Shaping a minibinder for bacterial single-stranded DNA-binding protein

The surface this binder covers is a patch of strands and neighbouring loops on bacterial single-stranded DNA-binding protein, where nonpolar side chains lie among charged ones. The effects described here come from computed structures and outcomes, not measurements, and real binding may differ.

Target sequence: MAVGRGTLNKVLLIGRLGADPEYRVAPNGAPVVNFNLATNIVWRDQEGNQQERTDWHRVVAWRQLAETANQFLKKGSRVYVEGRLQTRTYEDRNGVRRWVTEVVAEKIQFLDTKGEVTVEEEPAPPPPEMLEESPEEDIPF

Starting binder, a helical chain of 69 residues: SRERRREDRFVREAARRLRAEGGSDELVAILREFARLARREGATSKAFFKVIGNVLATLIELARIEAAQ

Backbone model:
């Protein structure tokens, strides 16, 4: 993807799939795959206790990348994803307009040599109701 | 191991190239963190080189945009 003048929109992630990818064919005939990717942040709190937080990222891949992802990725697969952020709107089941930010994948590199992942994996991905950043995320202190 | 040493050399080369393009210490730290994470997740050497090459290209792009400011 070419960079626009004076801007950069790039996402680099290493993480694990929470469930098998969902494959579909868009109305224009293009293959598309969706999956949620977990990343973990680990830190030590003021009491010295180790804490961990998991963030979930909605990833979309198109065309050949979608076919390859659908063929080789499974729940627990470990991948490097490179892409860009894209925010779109949609109407949920109750007619409410929602914003969703997705990572549109441009490159996916499988990190599993055999695709085997037998360790403790995260549960199913979060619900589709992924919210925009809330004001309380900017707590000054 | 020989593979580990080749990977380490590749990362050092990548960091040198990034700095030559104007990359900051922060950008180099990001490159090294991706190397650490790729290994932690079990990347083969082939996958490792691809990941680092992709990250490097992106960080160089960022450094060039900043330099044009």
């Amino acid at each position: 993807m070419a960079v626009g003048r004076g801007t950069l929109n790039k996402v680099l992630l290493i993480g694990r799939l929470g469930a098998d990818p969902e494959y579909r064919v868009a109305p224009n005939g293009a293959p598309v795959v969706n999956f949620n990717l977990a990343t973990n942040i680990v830190w030590r709190d003021q009491e010295g206790n180790q804490q961990e937080r998991t963030d979930w990222h909605r990833v979309v891949a198109w065309r050949q990348l979608a076919e390859t992802a659908n063929q080789f990725l499974k729940k627990g697969s470990r991948v490097y994803v490179e892409g860009r952020l894209q925010t779109r709107t949609y109407e949920d089941r109750n007619g409410v307009r929602r914003w969703v930010t997705e990572v549109v994948a441009e490159k996916i590199q499988f990190l599993d040599t055999k695709g085997e992942v037998t360790v403790e994996e995260e549960p199913a991905p979060p619900p589709p109701e992924m919210l925009e950043e809330s004001p309380e995320e900017d707590i000054p202190f | 191991s020989r593979e580990r040493r080749r990977e380490d050399r590749f990362v050092r080369e990548a960091a040198r190239r990034l700095r030559a393009e104007g990359g900051s210490d922060e950008l180099v730290a990001i490159l090294r963190e991706f190397a650490r994470l790729a290994r932690r997740e079990g990347a083969t050497s082939k996958a490792f080189f691809k990941v680092i090459g992709n990250v490097l290209a992106t960080l160089i792009e960022l450094a060039r945009i900043e330099a044009a400011q």

At the start, binder helix 2 lays F34 and L37 against target I14, and its E41 forms a salt bridge with target R16. The following loop rests on target L111 and T113, while helix 3 runs across target Q109, Y80, L12 and L8. All mutations are in the binder. Each candidate is made from, and compared with, the best design so far, called the reference.

Problem: Would you expect L37→Y and E41→F to destabilise the complex?

Solution: Yes, the complex is likely destabilised. In the reference, L37 rests on target I14 and E41 pairs with target R16. The candidate has no reliable pose, so its contacts are unknown. Phenylalanine cannot form that salt bridge, and both rings may be too bulky. The reference stays.

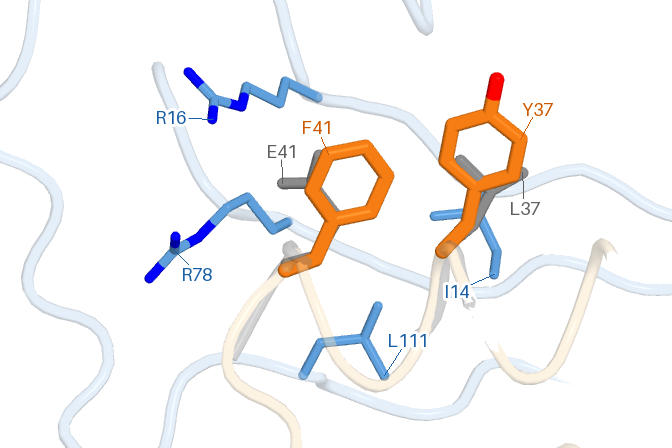
E41→F and L37→Y overlaid on the reference pose near target I14, R16, R78 and L111, with old side chains gray, new ones orange and target residues blue. These views use one predicted model apiece and draw its polar contacts as dashes; the text goes by what most predictions agree on, which may be fewer bonds.

Problem: True or false: F34→Y, N54→R and I65→V would favor binding.

Solution: True, by prediction. Y34 keeps the packing on target L12 and I14, leaves Y80, and gains a hydrogen bond to the L12 backbone, which its hydroxyl makes possible. In helix 3, R54 gives up asparagine's hydrogen bond to target K107 but lies along Y80 and K107 and reaches a salt bridge with E120, despite K107's like charge. V65 loses a marginal contact. The pose shifts, and binder K50 hydrogen-bonds to target T118. The credit cannot be divided, and all three mutations enter the reference.

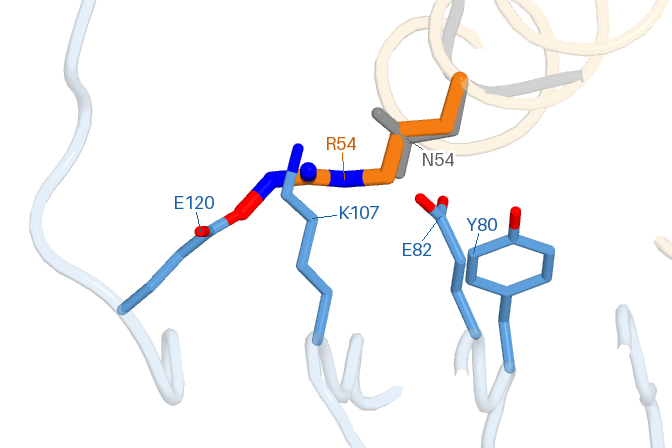
N54→R near target Y80, E82, K107 and E120, with the old binder overlaid on the new pose.

Problem: After D25→P, I30→M, L62→Q and A68→Q, does the binder attach better?

Solution: Yes, it is predicted to attach better. Positions 25 and 30 in helix 2 have no lasting target contact before or after. Q62 rests on target L8 as leucine did, and position 68 trades a faint touch on target V3 for one on G6. These contacts do not explain the gain. All four mutations carry forward, and in this reference R54's salt bridge is with target E82.

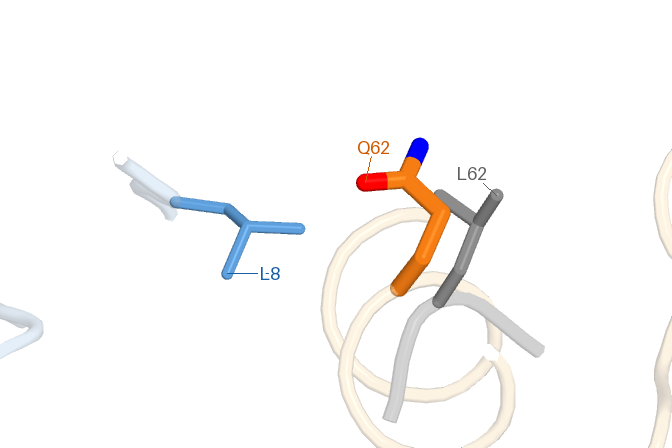
L62→Q beside target L8.

Problem: Is the variant with A47→L and R54→Y a weaker or stronger partner?

Solution: Much weaker, the prediction suggests, and no dependable pose emerges. A47, early in helix 3, sits against target Q109 and L111, where leucine may not fit. Tyrosine also lacks the charge that pairs R54 with target E82. Neither mutation is kept.

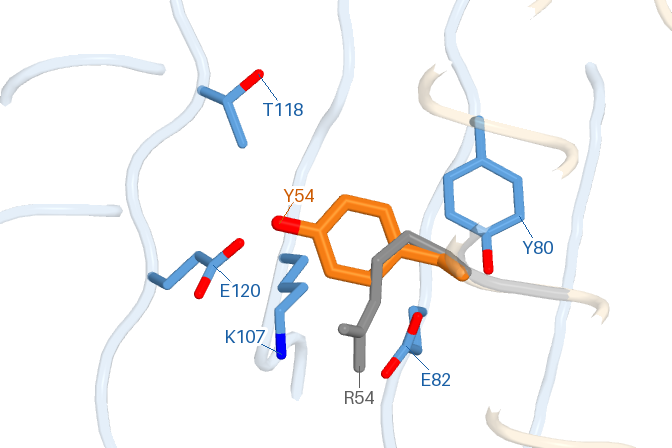
R54→Y overlaid on the reference pose near target Y80, E82, K107, T118 and E120.

Problem: Would you expect K46→R, R54→H, T58→V and V65→I to destabilise the complex?

Solution: Yes, stability likely falls. H54 still lies against target Y80 and K107 and touches E120, but the E82 salt bridge is gone, a plausible cost. R46 only grazes target E116, where lysine packed. V58 keeps threonine's contacts with target K10 and L12, and position 65 moves from target G6 to L8. The reference is unchanged.

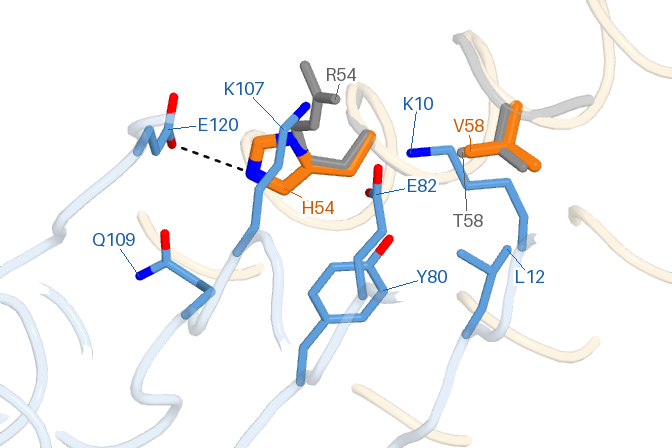
R54→H and T58→V with target K10, L12, Y80, E82, K107, Q109 and E120.

Problem: True or false: R40→W, E41→Y, K50→H and R54→K would favor binding.

Solution: False; they are predicted to disfavor it strongly, leaving the binder's placement uncertain. In the reference, R40 only brushes target N40 and V42, and K50 lies on target Q109. E41 and R54 hold salt bridges to target R16 and E82, so replacing both may be the larger cost. The candidate is dropped.

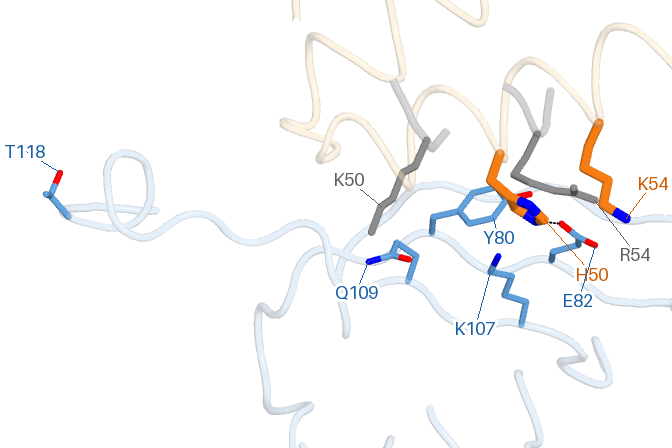
R54→K and K50→H with target Y80, E82, K107, Q109 and T118.

Problem: Does the binder attach better after K46→E and R54→K?

Solution: No, it is expected to attach far less well. K54 keeps the positive charge and the packing on target Y80 and K107, yet makes no bridge to E82. Arginine's longer reach and broad, flat tip may be what that pairing needs. E46 also loses contact with target E116, perhaps through repulsion, so either mutation could be responsible. The reference holds.

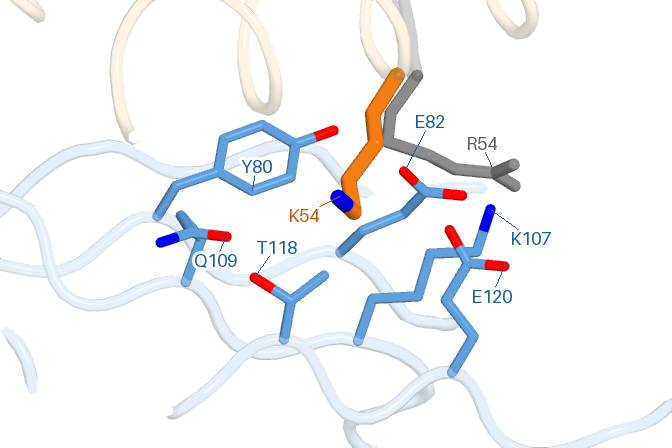
R54→K with target Y80, E82, K107, Q109, T118 and E120.

Problem: Do R54→F and T58→V make a weaker or stronger partner?

Solution: A far weaker one, as modelled, with no trustworthy pose. Phenylalanine cannot pair with target E82, and valine removes a hydroxyl beside target K10 and L12. Since V58 sat there in an earlier candidate, the ring at 54 is the likelier cause. Both are discarded.

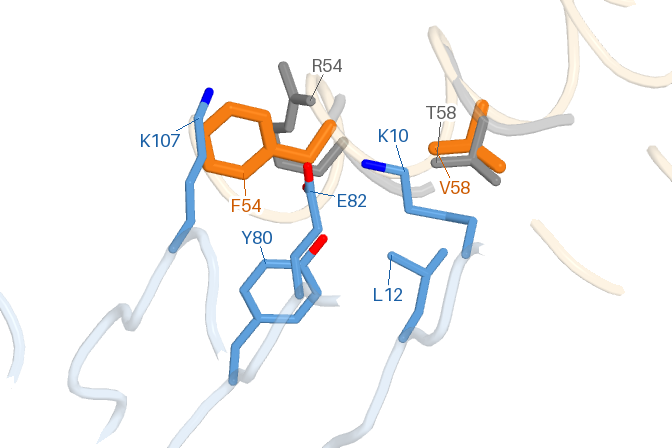
R54→F and T58→V with target K10, L12, Y80, E82 and K107.

Problem: Would you expect Y34→M, L37→I, R40→K and E61→P to destabilise the complex?

Solution: Yes, it is likely destabilised a great deal. M34 packs on target L12, I14 and Y80 but loses the backbone hydrogen bond. I37 sits more closely on target I14, while K40 has no stable contact. P61 leaves target L8 and only skims M1, and proline may distort helix 3. The pose shifts, and binder Q62 also loses L8. Nothing carries forward.

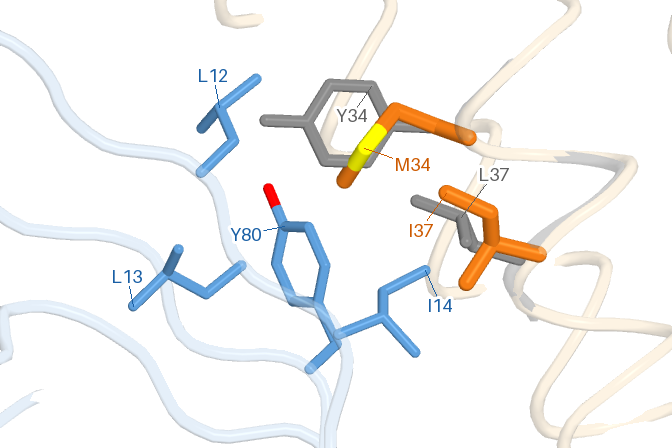
Y34→M and L37→I near target L12, L13, I14 and Y80, with the old binder overlaid on the new pose.

Problem: True or false: Y34→R, L37→W, R54→H and V55→F would favor binding.

Solution: False; computed binding is much poorer, and the pose is unresolved. In the reference, Y34, L37 and V55 face the nonpolar patch of target L12, I14 and Y80. A charge and two large rings probably suit it badly, and the arginine that pairs with target E82 is gone too. The reference stays.

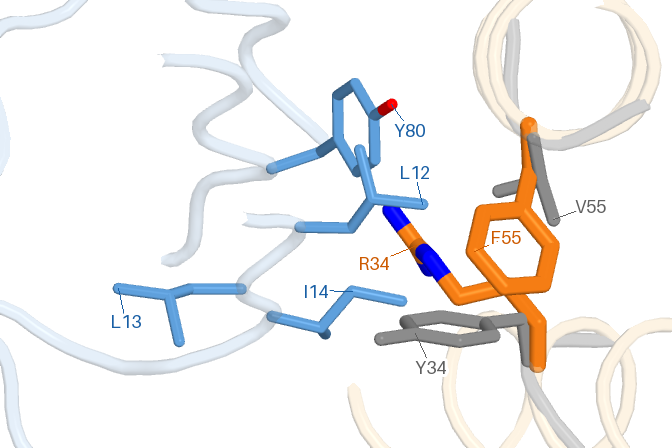
Y34→R and V55→F overlaid on the reference pose near target L12, L13, I14 and Y80.

Problem: After E41→N and V51→L, does the binder attach better than before?

Solution: No, it is predicted to attach much less well, with no clear pose. Asparagine is shorter than glutamate and neutral, so it cannot keep the salt bridge to target R16. Leucine may crowd target Y80 and Q109, where V51 fits. Neither is adopted.

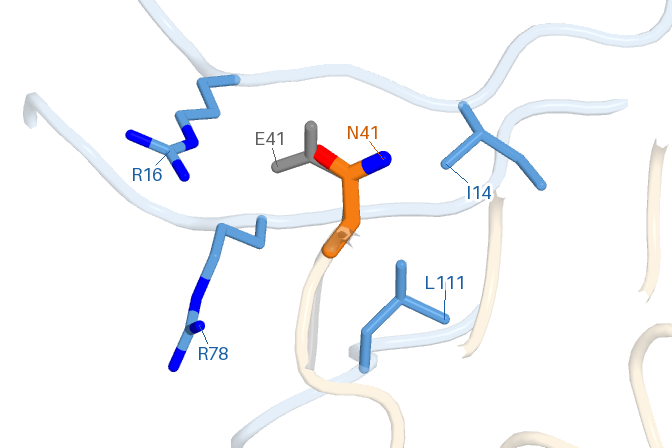
E41→N overlaid on the reference pose near target I14, R16, R78 and L111.

Problem: Is the variant with Y34→F, R54→F, T58→V and V65→I a weaker or stronger partner?

Solution: Far weaker, it appears from the prediction, again without a reliable pose. It repeats the unfavorable pairing of F54 and V58 and removes the hydroxyl facing target L12's backbone. Restoring isoleucine at 65, near target G6, does not rescue it. The reference is retained.

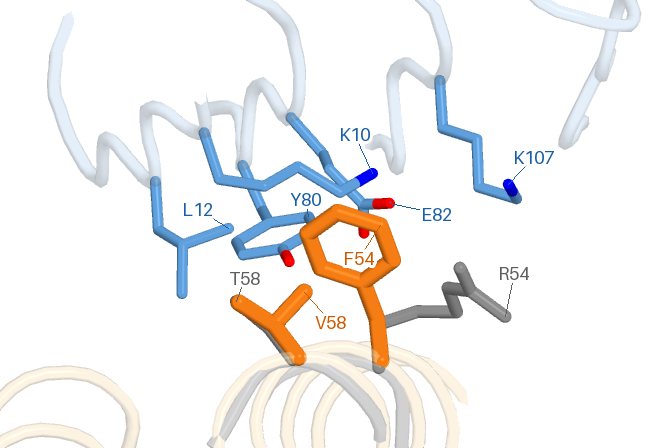
R54→F and T58→V overlaid on the reference pose near target K10, L12, Y80, E82 and K107.

Problem: Would you expect L27→H and K50→R to destabilise the complex?

Solution: No, the complex is likely stabilised. Position 27 stays clear of the target, and R50 rests on target Q109 as lysine did. The pose shifts, and binder K46 leaves target E116. The contacts offer no clear reason for the gain. Both mutations join the reference.

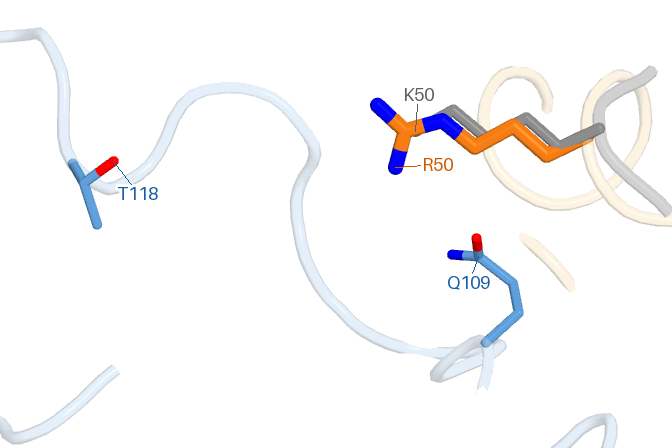
K50→R with target Q109 and T118.

Problem: True or false: A47→G and E61→Q would favor binding.

Solution: False; they are expected to disfavor it sharply. Q61 keeps the contact with target L8. G47 loses alanine's packing on target Q109 and L111, and its backbone hydrogen-bonds to E116 instead. As the pose shifts, binder T44 loses its backbone hydrogen bond to target L111. Alanine's methyl group may help seat this corner. The candidate is set aside.

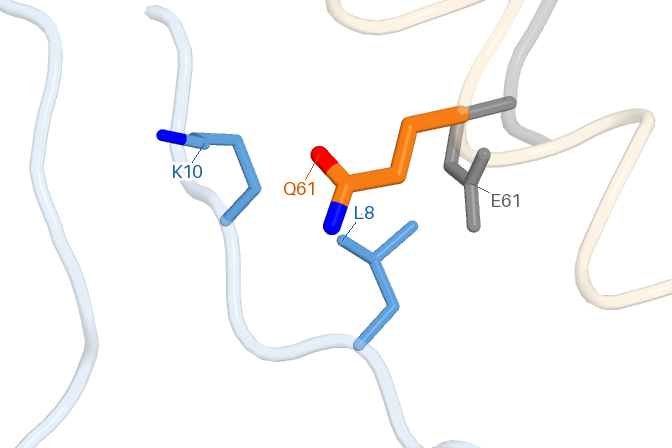
E61→Q with target L8 and K10.

Problem: Does the binder attach better after Y34→F, R50→K, R54→N and T58→V?

Solution: No, it attaches less well in the prediction. F34 keeps its packing but not the hydrogen bond to target L12. N54 regains a hydrogen bond to target K107 but loses the E82 bridge. K50 still meets target Q109, and V58 adds a contact with E82. The lost polar links may outweigh these gains. The reference stands.

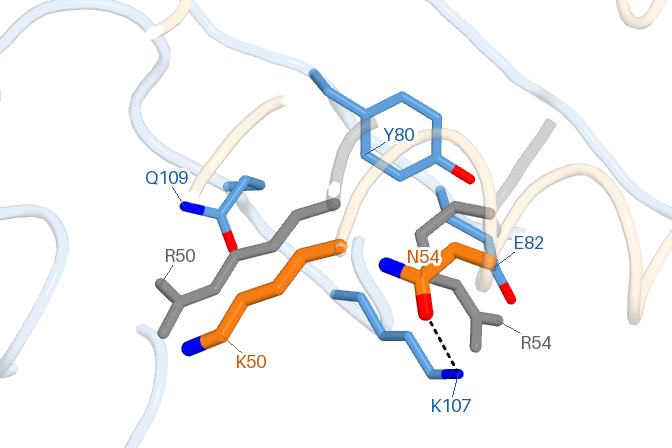
R54→N and R50→K with target Y80, E82, K107 and Q109.

Problem: Do E41→A and R50→V give a weaker or stronger partner?

Solution: Weaker, as computed. V50 still touches target Q109. A41 hydrogen-bonds to target R78 through its backbone and touches L111, but loses the R16 salt bridge and the packing on I14. The pose shifts, and binder A43, T44 and A47 all lose target L111, suggesting that glutamate helps position the nearby loop. Neither mutation is kept.

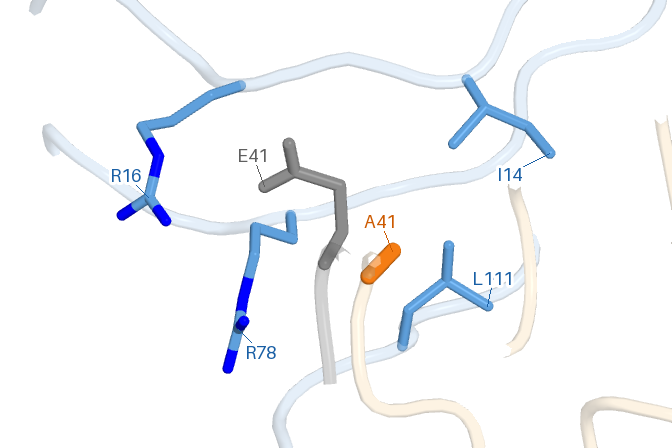
E41→A with target I14, R16, R78 and L111.

Problem: Would you expect E13→R, F49→H, R50→Y and E61→R to destabilise the complex?

Solution: No, it is likely stabilised. Y50 keeps target Q109 and extends to Y80, while binder V51 gives up Q109 as the pose shifts. R61 rests on target L8 as glutamate did, and positions 13 and 49 make no lasting target contact. The ring's wider packing may help, though it is not tested alone. All four mutations are kept.

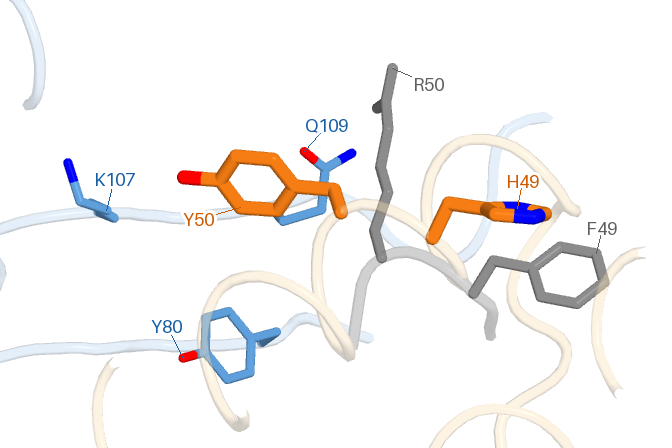
R50→Y and F49→H with target Y80, K107 and Q109.

That candidate is the best overall, predicted to be far better than the start and confidently placed on the target.

Final binder: SRERRREDRFVRRAARRLRAEGGSPEHVAMLREYARLARREGATSKAFHYVIGRVLATLIRQARVEAQQ

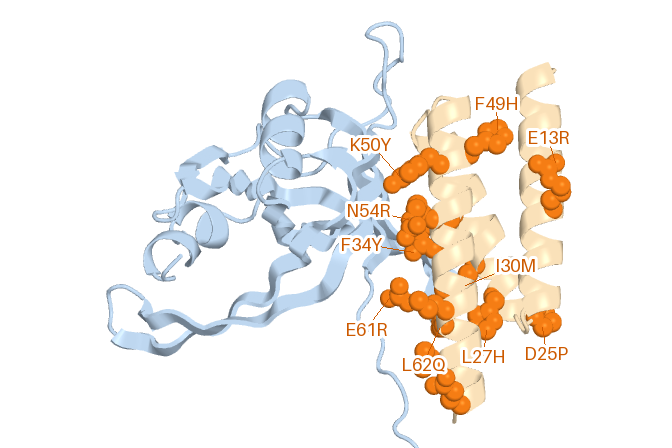
The final complex, with the target pale blue, the binder pale orange and side chains that differ from the start as orange spheres.

What does this target want? Because mutations come in groups, the preferences are inferences. The predictions favor nonpolar cover for target L12, I14 and Y80, with tyrosine at binder position 34 adding a backbone hydrogen bond, a modest aliphatic side chain at 37, and valine at 51 and 55. Around that patch they favor glutamate at 41 for target R16 and arginine at 54 for target E82, since every candidate replacing either fares worse. Alanine suits 47, beside the loop that holds target L111, and tyrosine at 50 spans target Y80 and Q109. Threonine at 58 covers target K10 and L12, while long polar side chains at 61 and 62 can rest on target L8.

The predictions argue against giving up either salt bridge, even with lysine at 54, against large rings at 37, 41, 54 or 55, and against glycine at 47 or proline at 61 in helix 3.